Q: The target is a putative heavy-metal-binding protein from Paenibacillaceae, possibly just one domain of it: MALFGKKEKQEEVQQELDMLVTTTENIGRPYEVLGLVTAKTRKTIDFDYETTTNELVQRAMRIEADAIVGFKYEISNTGSITDIIAYGTAVKFK

The starting nanobody, numbered sequentially along its chain, is: QVQLVESGGGLVQAGGSLRLSCTASGRTSSILAMAWFRQAPGKERDRVSAIGWYGSKTWYHDSVKGRFTISRDNAKNTVYLQMNSLKPEDTAVYYCAASTLYGRPDGQYYYYWGQGTQVTVSS

Computed backbone of the complex, before any changes:
């Protein structure tokens, strides 16, 4: 909201505490790999990518990652069951 | 979706201490970070401190480093700001803010805000 801050301050906050999630591996800065992170949800009626992605980000934060690179979803349907798997590589900026 | 309620403000003499609390309710499982902002009359709102809801990342504005400490209690959905060695220039309305992965229309990182609590530091 414009009343609560300028764009410059939002960008600074976003860079320091935000979990960058990107489908690419090149993010324009050096990093070390912490490891694979995954999250899975199972749905039968409603599809919710956001819940799976939120869990993935929480897991990356718990291991002190700065970003998730190579982010992807995998979706599997078996009858009325849908599995949503989010995954990526957790990294720490140098 | 997420509601934030601050408490702990008040009037205190310079050199004193206050502890602010901010309790979240609603869809709190989506919170990724919380922060304290402050705004004095006629001035822009500034971020005072921030904490990641998971992990150990914190951030402090230079004007409060060493005097203020942010902490959290995830079981109570609460973030705290311990304010020590208070100065008259710390006088402001203090706002709690939260960020979630979704619910960010227009791209703003901190989308949910409390109503604010007044902190007044007398000379």
């Amino acid at each position: 909201m414009a009343l609560f801050g300028k764009k410059e301050k939002q960008e600074e906050v976003q860079q320091e505490l935000d979990m960058l999630v990107t489908t690419t591996e090149n993010i324009g800065r050096p990093y070390e790999v912490l490891g694979l992170v995954t999250a899975k949800t199972r749905k039968t009626i409603d599809f919710d990518y956001e819940t799976t992605t939120n869990e993935l980000v929480q897991r990356a934060m718990r291991i002190e990652a700065d970003a998730i690179v190579g982010f992807k979803y995998e979706i599997s349907n078996t009858g009325s069951i849908t599995d949503i798997i989010a995954y990526g590589t957790a990294v720490k900026f140098k | 979706q997420v509601q934030l309620v601050e408490s702990g403000g008040g009037l205190v003499q310079a050199g004193g201490s206050l502890r602010l609390s901010c309790t979240a309710s609603g869809r709190t499982s989506s919170i990724l970070a919380m922060a304290w902002f402050r705004q004095a009359p006629g001035k822009e709102r500034d971020r005072v401190s921030a904490i990641g809801w998971y992990g150990s990342k914190t951030w402090y504005h230079d004007s409060v480093k060493g005097r203020f400490t942010i902490s959290r209690d995830n079981a109570k959905n609460t973030v705290y700001l311990q304010m020590n060695s208070l100065k008259p220039e710390d006088t402001a309305v203090y706002y709690c803010a939260a960020s979630t992965l979704y619910g960010r229309p227009d791209g703003q990182y901190y989308y949910y805000w409390g109503q604010g609590t007044q902190v007044t530091v007398s000379s």

A: Every structure and binding outcome here is a computational prediction, not a measurement.

Q: In the binder's CDR2, Lys57 rests against target Leu17 and forms a salt bridge with Asp66. Imagine a mutant differing only by K57S. How would its affinity compare?

A: Its predicted affinity is far lower, and no reliable binding pose emerges. Serine is short and uncharged, so it probably loses both the salt bridge and the reach to Leu17. The starting design remains the current lead.

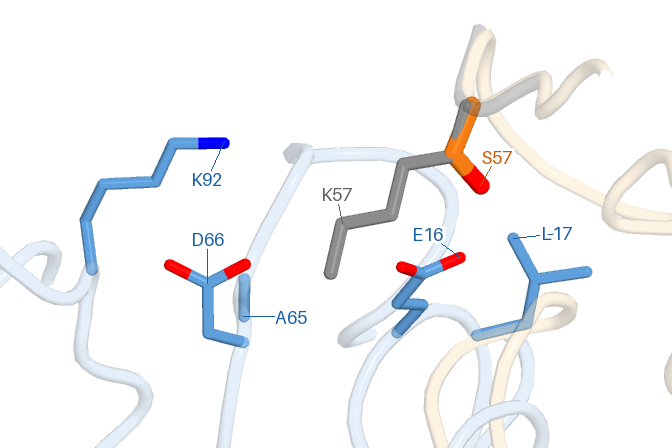
K57S on the earlier pose near target Leu17 and Asp66, with the old side chain gray, the new one orange and target residues blue. Only one of the repeated predictions is pictured each time, with dashes for its possible hydrogen bonds; the text goes by what most predictions agree on, which may be fewer bonds.

Q: Binder Tyr54, also in CDR2, hydrogen-bonds to Gln58 and lies against Gln58, Met61 and Arg62 on the target's helix. Does Y54M favour binding or disfavour it?

A: The prediction strongly disfavours it, so the change is dropped. The complex is too uncertain to read, but methionine lacks the flat ring and hydroxyl that seem to suit this partly polar surface.

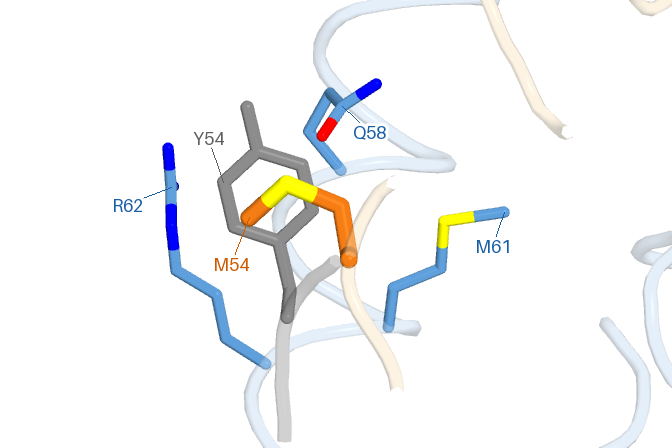
Y54M beside target Gln58, Met61 and Arg62.

Q: Binder Leu101 in CDR3 touches Thr53, Asn54 and Val57 on that helix. What is the net effect of L101N?

A: A predicted gain, making this mutant the current lead. Asn101 has no steady target contact. Instead, the backbones of binder Ser30 and Thr100 hydrogen-bond to target Asn54, replacing a bond from Ser29, and binder Tyr102 leaves target Glu50 for Val21. Removing the leucine may let its neighbours settle more favourably.

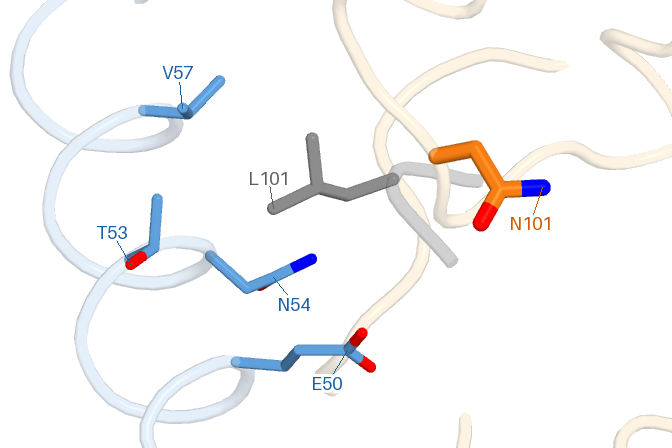
L101N with target Glu50, Thr53, Asn54 and Val57.

Q: Binder Ser29 in CDR1 bonds through its backbone to target Gln58, while Arg104 in CDR3 just grazes target Gln14. Does S29G/R104S leave binding intact?

A: Yes, and it is predicted to improve it, so both changes join the current lead. Gly29 keeps the bond to Gln58, and the Ser104 backbone bonds to target Asp18. Glycine's flexibility or serine's smaller size could ease the fit; this mutant alone cannot say which.

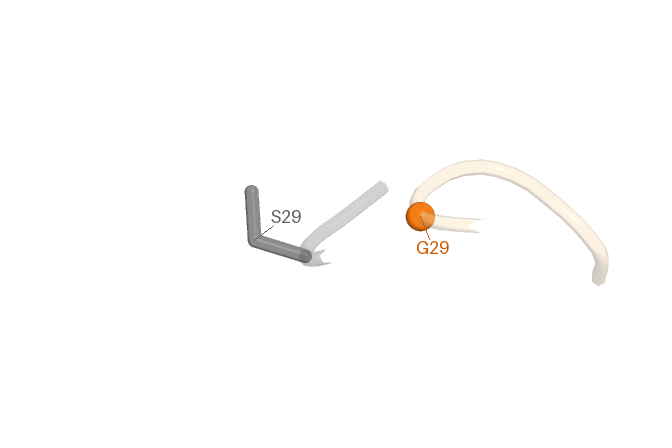
S29G, with no target residue close enough to be drawn.

Q: Binder Leu32 in CDR1 sits against target Val57 and Met61, and Ser104 has that backbone bond to Asp18. Does L32Q/S104N bind less or more avidly than the current lead?

A: Much less avidly, by prediction, with no dependable pose, and it is set aside. A polar glutamine plausibly suits that hydrophobic patch poorly, though Asn104 may share the blame.

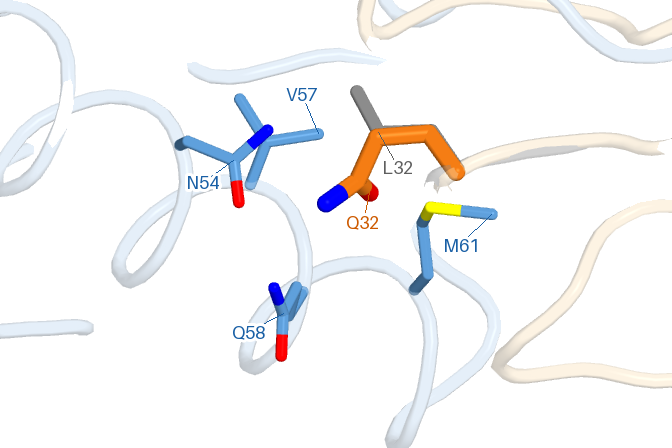
L32Q on the earlier pose, near target Asn54, Val57, Gln58 and Met61.

Q: S104R alone restores arginine in place of the serine bonded to target Asp18. Is it likely to gain or lose affinity?

A: Likely neither; predicted affinity holds, and the current lead keeps serine. The pose shifts and Arg104 only brushes Asp18. Since undoing this change costs little, the earlier gain probably owes more to Gly29.

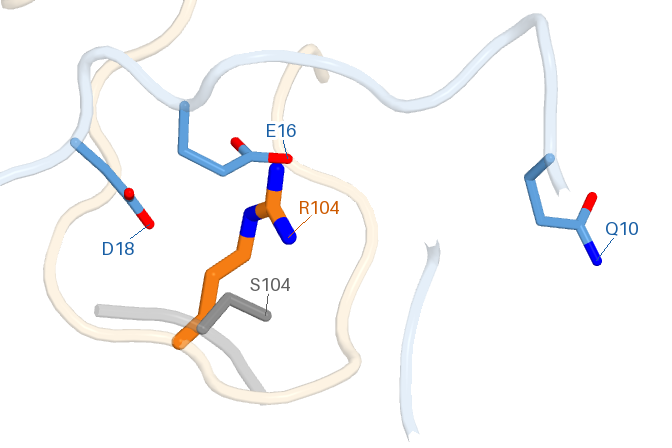
S104R with target Gln10, Glu16 and Asp18.

Q: Binder Gly29 bonds to target Gln58, and Tyr102 in CDR3 lies against target Val21, Thr53 and Val57. How would affinity compare with G29Y/Y102L?

A: It is predicted to be far lower, so neither change stays. Tyr29 retains the backbone bond, but the pose moves and Leu102 meets target Met61 instead. Losing the ring at 102 may unseat CDR3, or bulk at 29 may disturb CDR1.

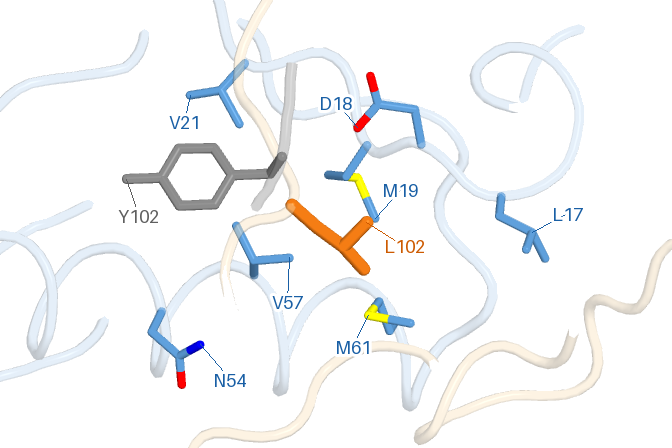
Y102L amid target Met19, Val21, Val57 and Met61.

Q: Does K57L, replacing the binder lysine paired with target Asp66, favour binding or disfavour it?

A: It is strongly disfavoured in the prediction and is discarded. The binder adopts a different pose, with Leu57 against target Glu16, Leu17, Glu50 and Asn54 and its backbone bonded to Glu50. Neither serine nor leucine substitutes for lysine, suggesting that the positive charge helps fix the orientation.

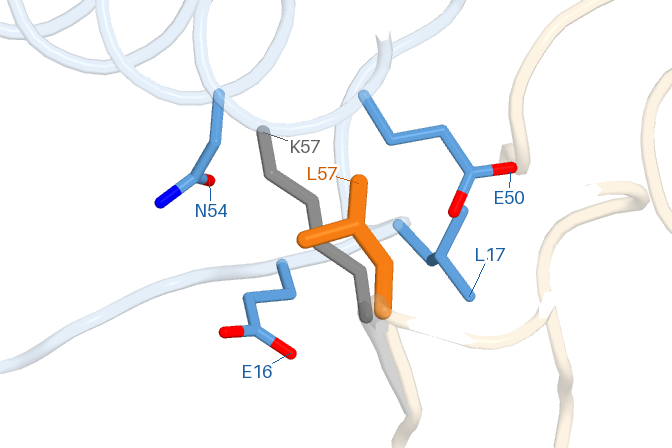
K57L with the old binder laid onto the new pose, near target Glu16, Leu17, Glu50 and Asn54.

Q: Binder Asp106 in CDR3 has no stable contact with the target. What is the net effect of D106V?

A: No appreciable effect is predicted, and aspartate stays. Val106 also makes no lasting contact, which may explain the tolerance. The pose shifts and binder Trp113 meets target Phe4, without evident benefit.

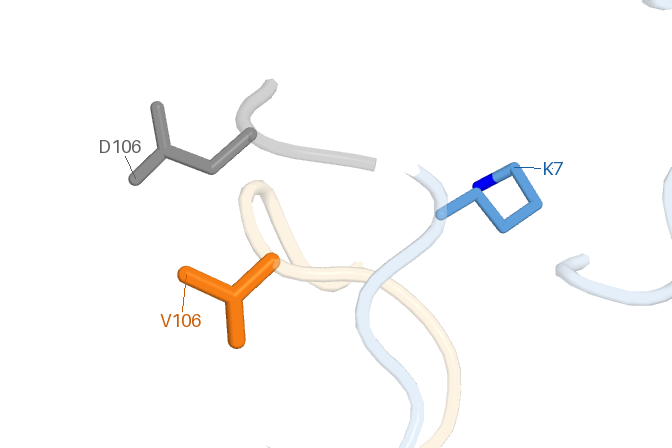
D106V with target Lys7.

Q: Neither binder Ala33 in CDR1 nor Pro105 in CDR3 touches the target consistently. Does A33N/P105M leave binding intact?

A: No, it severely impairs predicted binding, leaving no credible pose, and is not kept. The contacts don't explain this. Asparagine might crowd the binder's own structure, but the two effects cannot be separated.

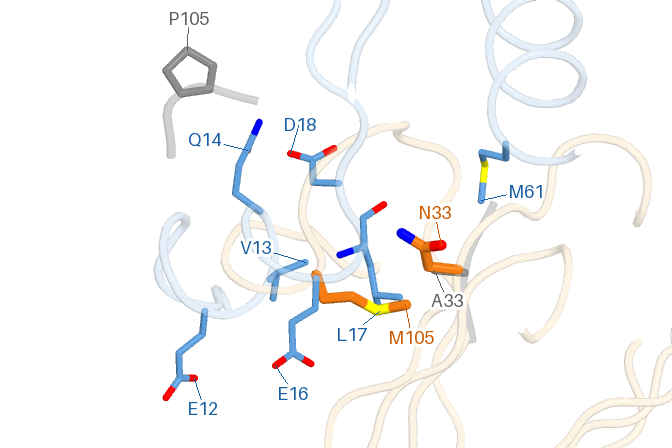
A33N/P105M on the earlier pose, with target residues including Gln14, Leu17, Asp18 and Met61.

Q: Binder Tyr54 covers target Gln58, Met61 and Arg62, and Tyr102 covers Val21, Thr53 and Val57. Does Y54S/Y102F bind less or more avidly?

A: Far less avidly, the model suggests, and its placement is uncertain, so the current lead stands. Serine gives up the ring at 54, already a sensitive position. That could suffice, leaving the effect of phenylalanine at 102 unknown.

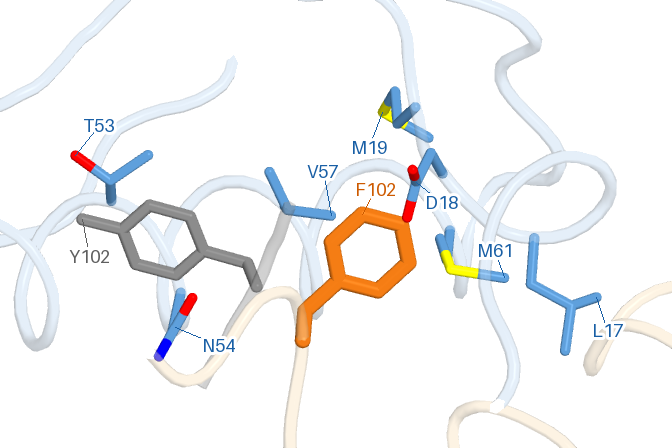
Y102F near target Met19, Thr53, Val57 and Met61.

Q: Binder Gly29 has its backbone bond to target Gln58, and Thr100 in CDR3 lightly touches target Asn54. Assess whether G29F/T100L gains or loses affinity.

A: It is expected to lose a great deal, yields no trustworthy pose, and is dropped. Both changes add bulk near the helix, where backbone bonds may need a close approach. Either could be responsible.

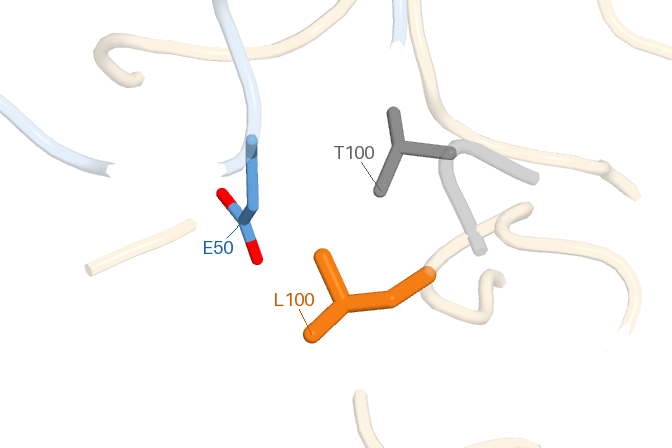
T100L with target Glu50.

Q: Imagine changing only binder Pro105, which has no steady target contact. How would affinity compare with P105L?

A: Predicted affinity is higher, and this becomes the current lead. Leu105 nestles against target Leu17 and Asp18, and its backbone bonds to Asp18. Unlike proline, leucine has a backbone NH to donate, and it offers more hydrophobic reach; both may help. As the pose shifts, binder Lys57 meets target Gln15, the Thr58 backbone bonds to Gln15, and Trp59 meets Gln14. Binder Gly103 loses a backbone bond to target Met19.

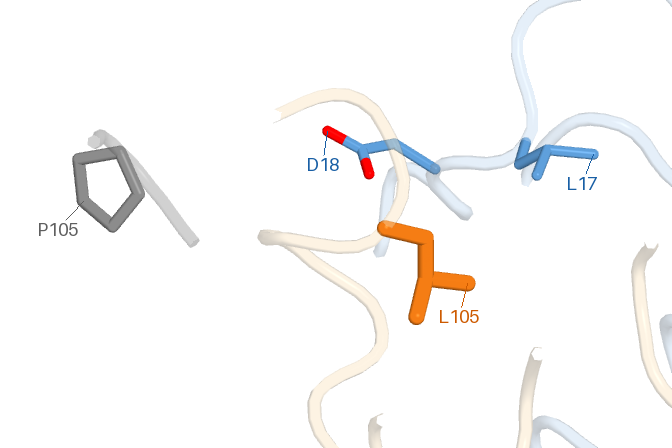
P105L with the old binder laid onto the new pose, beside target Leu17 and Asp18.

Q: Binder Tyr54 still bonds to target Gln58 and contacts Met61 and Arg62. Does Y54D favour binding or disfavour it?

A: It heavily disfavours predicted binding, with no convincing pose, so tyrosine stays. Aspartate could in principle pair with Arg62, but it presumably cannot replace the ring's broad contact with the helix.

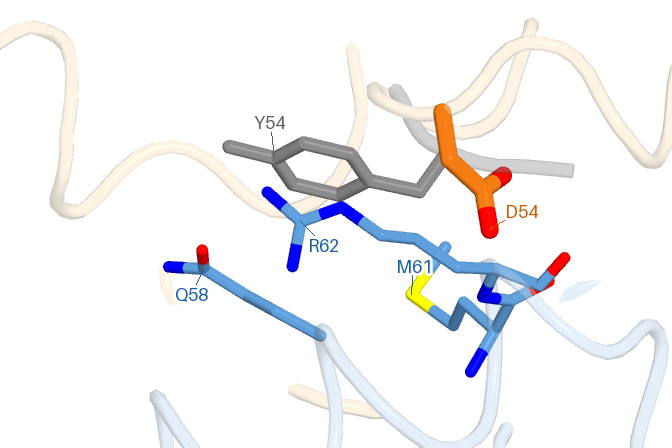
Y54D on the earlier pose, beside target Gln58, Met61 and Arg62.

Q: Binder Tyr102 now shares a backbone hydrogen bond with target Met19 and contacts Met19, Val21, Thr53 and Val57. Leu105 engages target Leu17 and Asp18. What is the net effect of Y102D/L105M?

A: A large predicted loss, with the complex unresolved, and neither change is carried forward. Placing a charge in the largely hydrophobic site around 102 is a plausible cause, although Met105 may contribute.

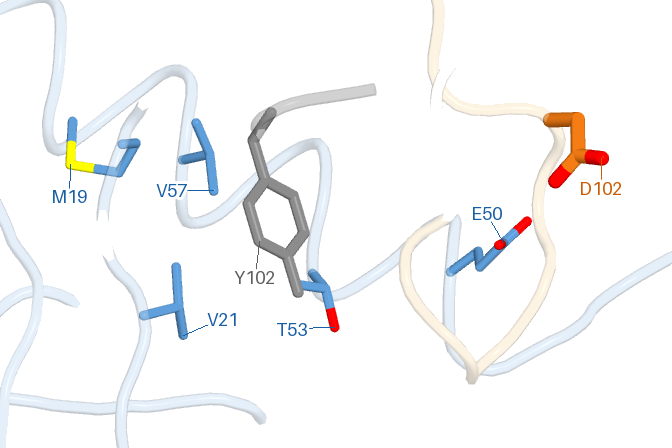
Y102D on the earlier pose, near target Met19, Val21, Thr53 and Val57.

Q: Y102H alone puts a different ring among those same target residues. Does it leave binding intact?

A: No, it impairs predicted binding, and tyrosine is retained. His102 still touches Val21, Thr53 and Val57 but loses Met19, backbone bond included. The pose shifts, and binder residues 57 to 59 release target Gln14 and Gln15, though binder Tyr109 reaches Asp18. The smaller, more polar ring probably fills the site less well.

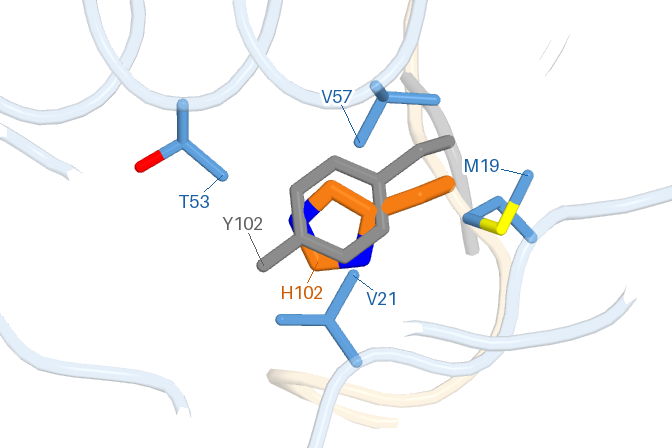
Y102H with target Met19, Val21, Thr53 and Val57.

Q: In the current lead, binder Asp106 lies along target Glu16, Leu17 and Asp18. It hydrogen-bonds to the backbone of Leu17 and Asp18, and its own backbone bonds to Asp18, despite their like charges. Does D106L bind less or more avidly?

A: Less avidly, according to the prediction, so it is left out. Leu106 has no steady contact, and in the shifted pose binder Leu105 loses Leu17 and its bond to Asp18, while Thr58 loses its bond to Gln15. Aspartate's hydrogen bonds apparently outweigh the repulsion. Valine was probably tolerated earlier because position 106 was not yet engaged.

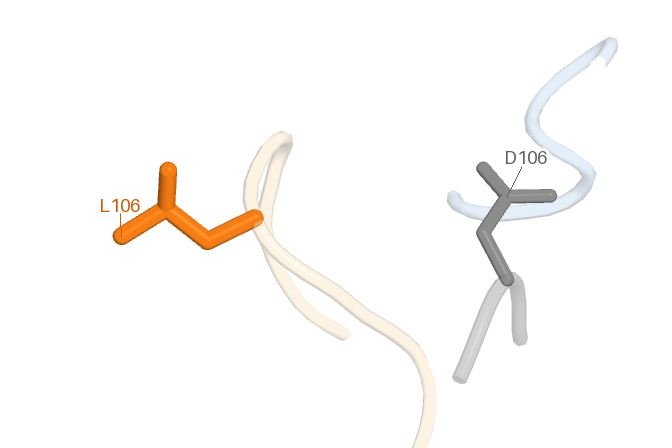
D106L with the old binder laid onto the new pose and no target residue close enough to be drawn.

Q: Binder Tyr54 lies on target Gln58, Met61 and Arg62, while Tyr110 in CDR3 only skims target Leu17. Is Y54L/Y110I likely to gain or lose affinity?

A: A large loss is predicted, without a reliable pose, and it is not adopted. Leucine lacks tyrosine's ring and hydroxyl, which fits the other results at 54, but Ile110 cannot be cleared.

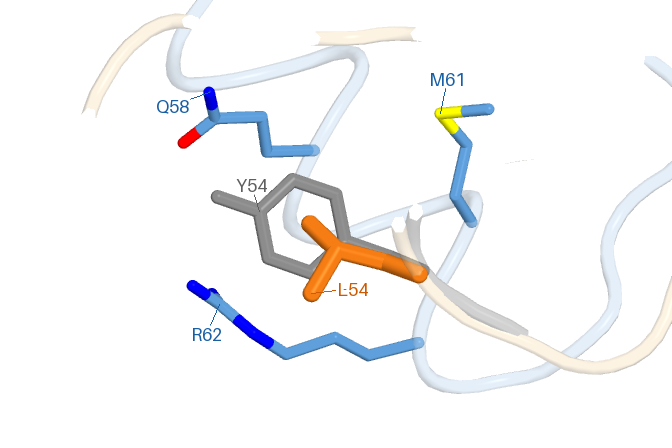
Y54L beside target Gln58, Met61 and Arg62.

Q: Which design comes out best overall?

A: The one carrying S29G/L101N/R104S/P105L, with a confidently modelled interface and far better predicted binding than the start. Its sequence is: QVQLVESGGGLVQAGGSLRLSCTASGRTGSILAMAWFRQAPGKERDRVSAIGWYGSKTWYHDSVKGRFTISRDNAKNTVYLQMNSLKPEDTAVYYCAASTNYGSLDGQYYYYWGQGTQVTVSS

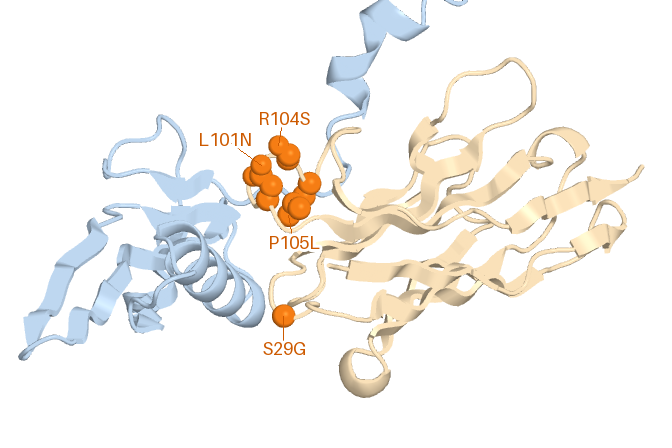
The final complex, with the target pale blue, the binder pale orange and side chains that differ from the start as orange spheres.

Q: What does this target want from a binder?

A: The predictions favour gripping both its helix and its loop from Gln14 to Met19. On the helix, they favour tyrosine at binder position 54, against Gln58, Met61 and Arg62. Hydrophobic Leu32 covers Val57 and Met61, and small residues at 29, 30 and 100 offer backbone bonds to Gln58 and Asn54, though the evidence for these side chains is less direct. Position 101 does better with asparagine, off the surface, than with leucine on it.

Between helix and loop, a large aromatic ring is favoured at 102, where tyrosine spans target Met19, Val21, Thr53 and Val57. In CDR2, positively charged Lys57 pairs with target Asp66, and Ser56 bonds to Glu64. Along the loop, the predictions favour leucine over proline at 105, with Asp106 then hydrogen-bonding to the target's backbone; 104 accepts serine or arginine.

They argue against replacing either key tyrosine with something smaller, removing the charge at 57, or making 106 hydrophobic once it is engaged. Bulk at 29 or 100 and polarity at 32 also look risky, although those changes appear only in pairs.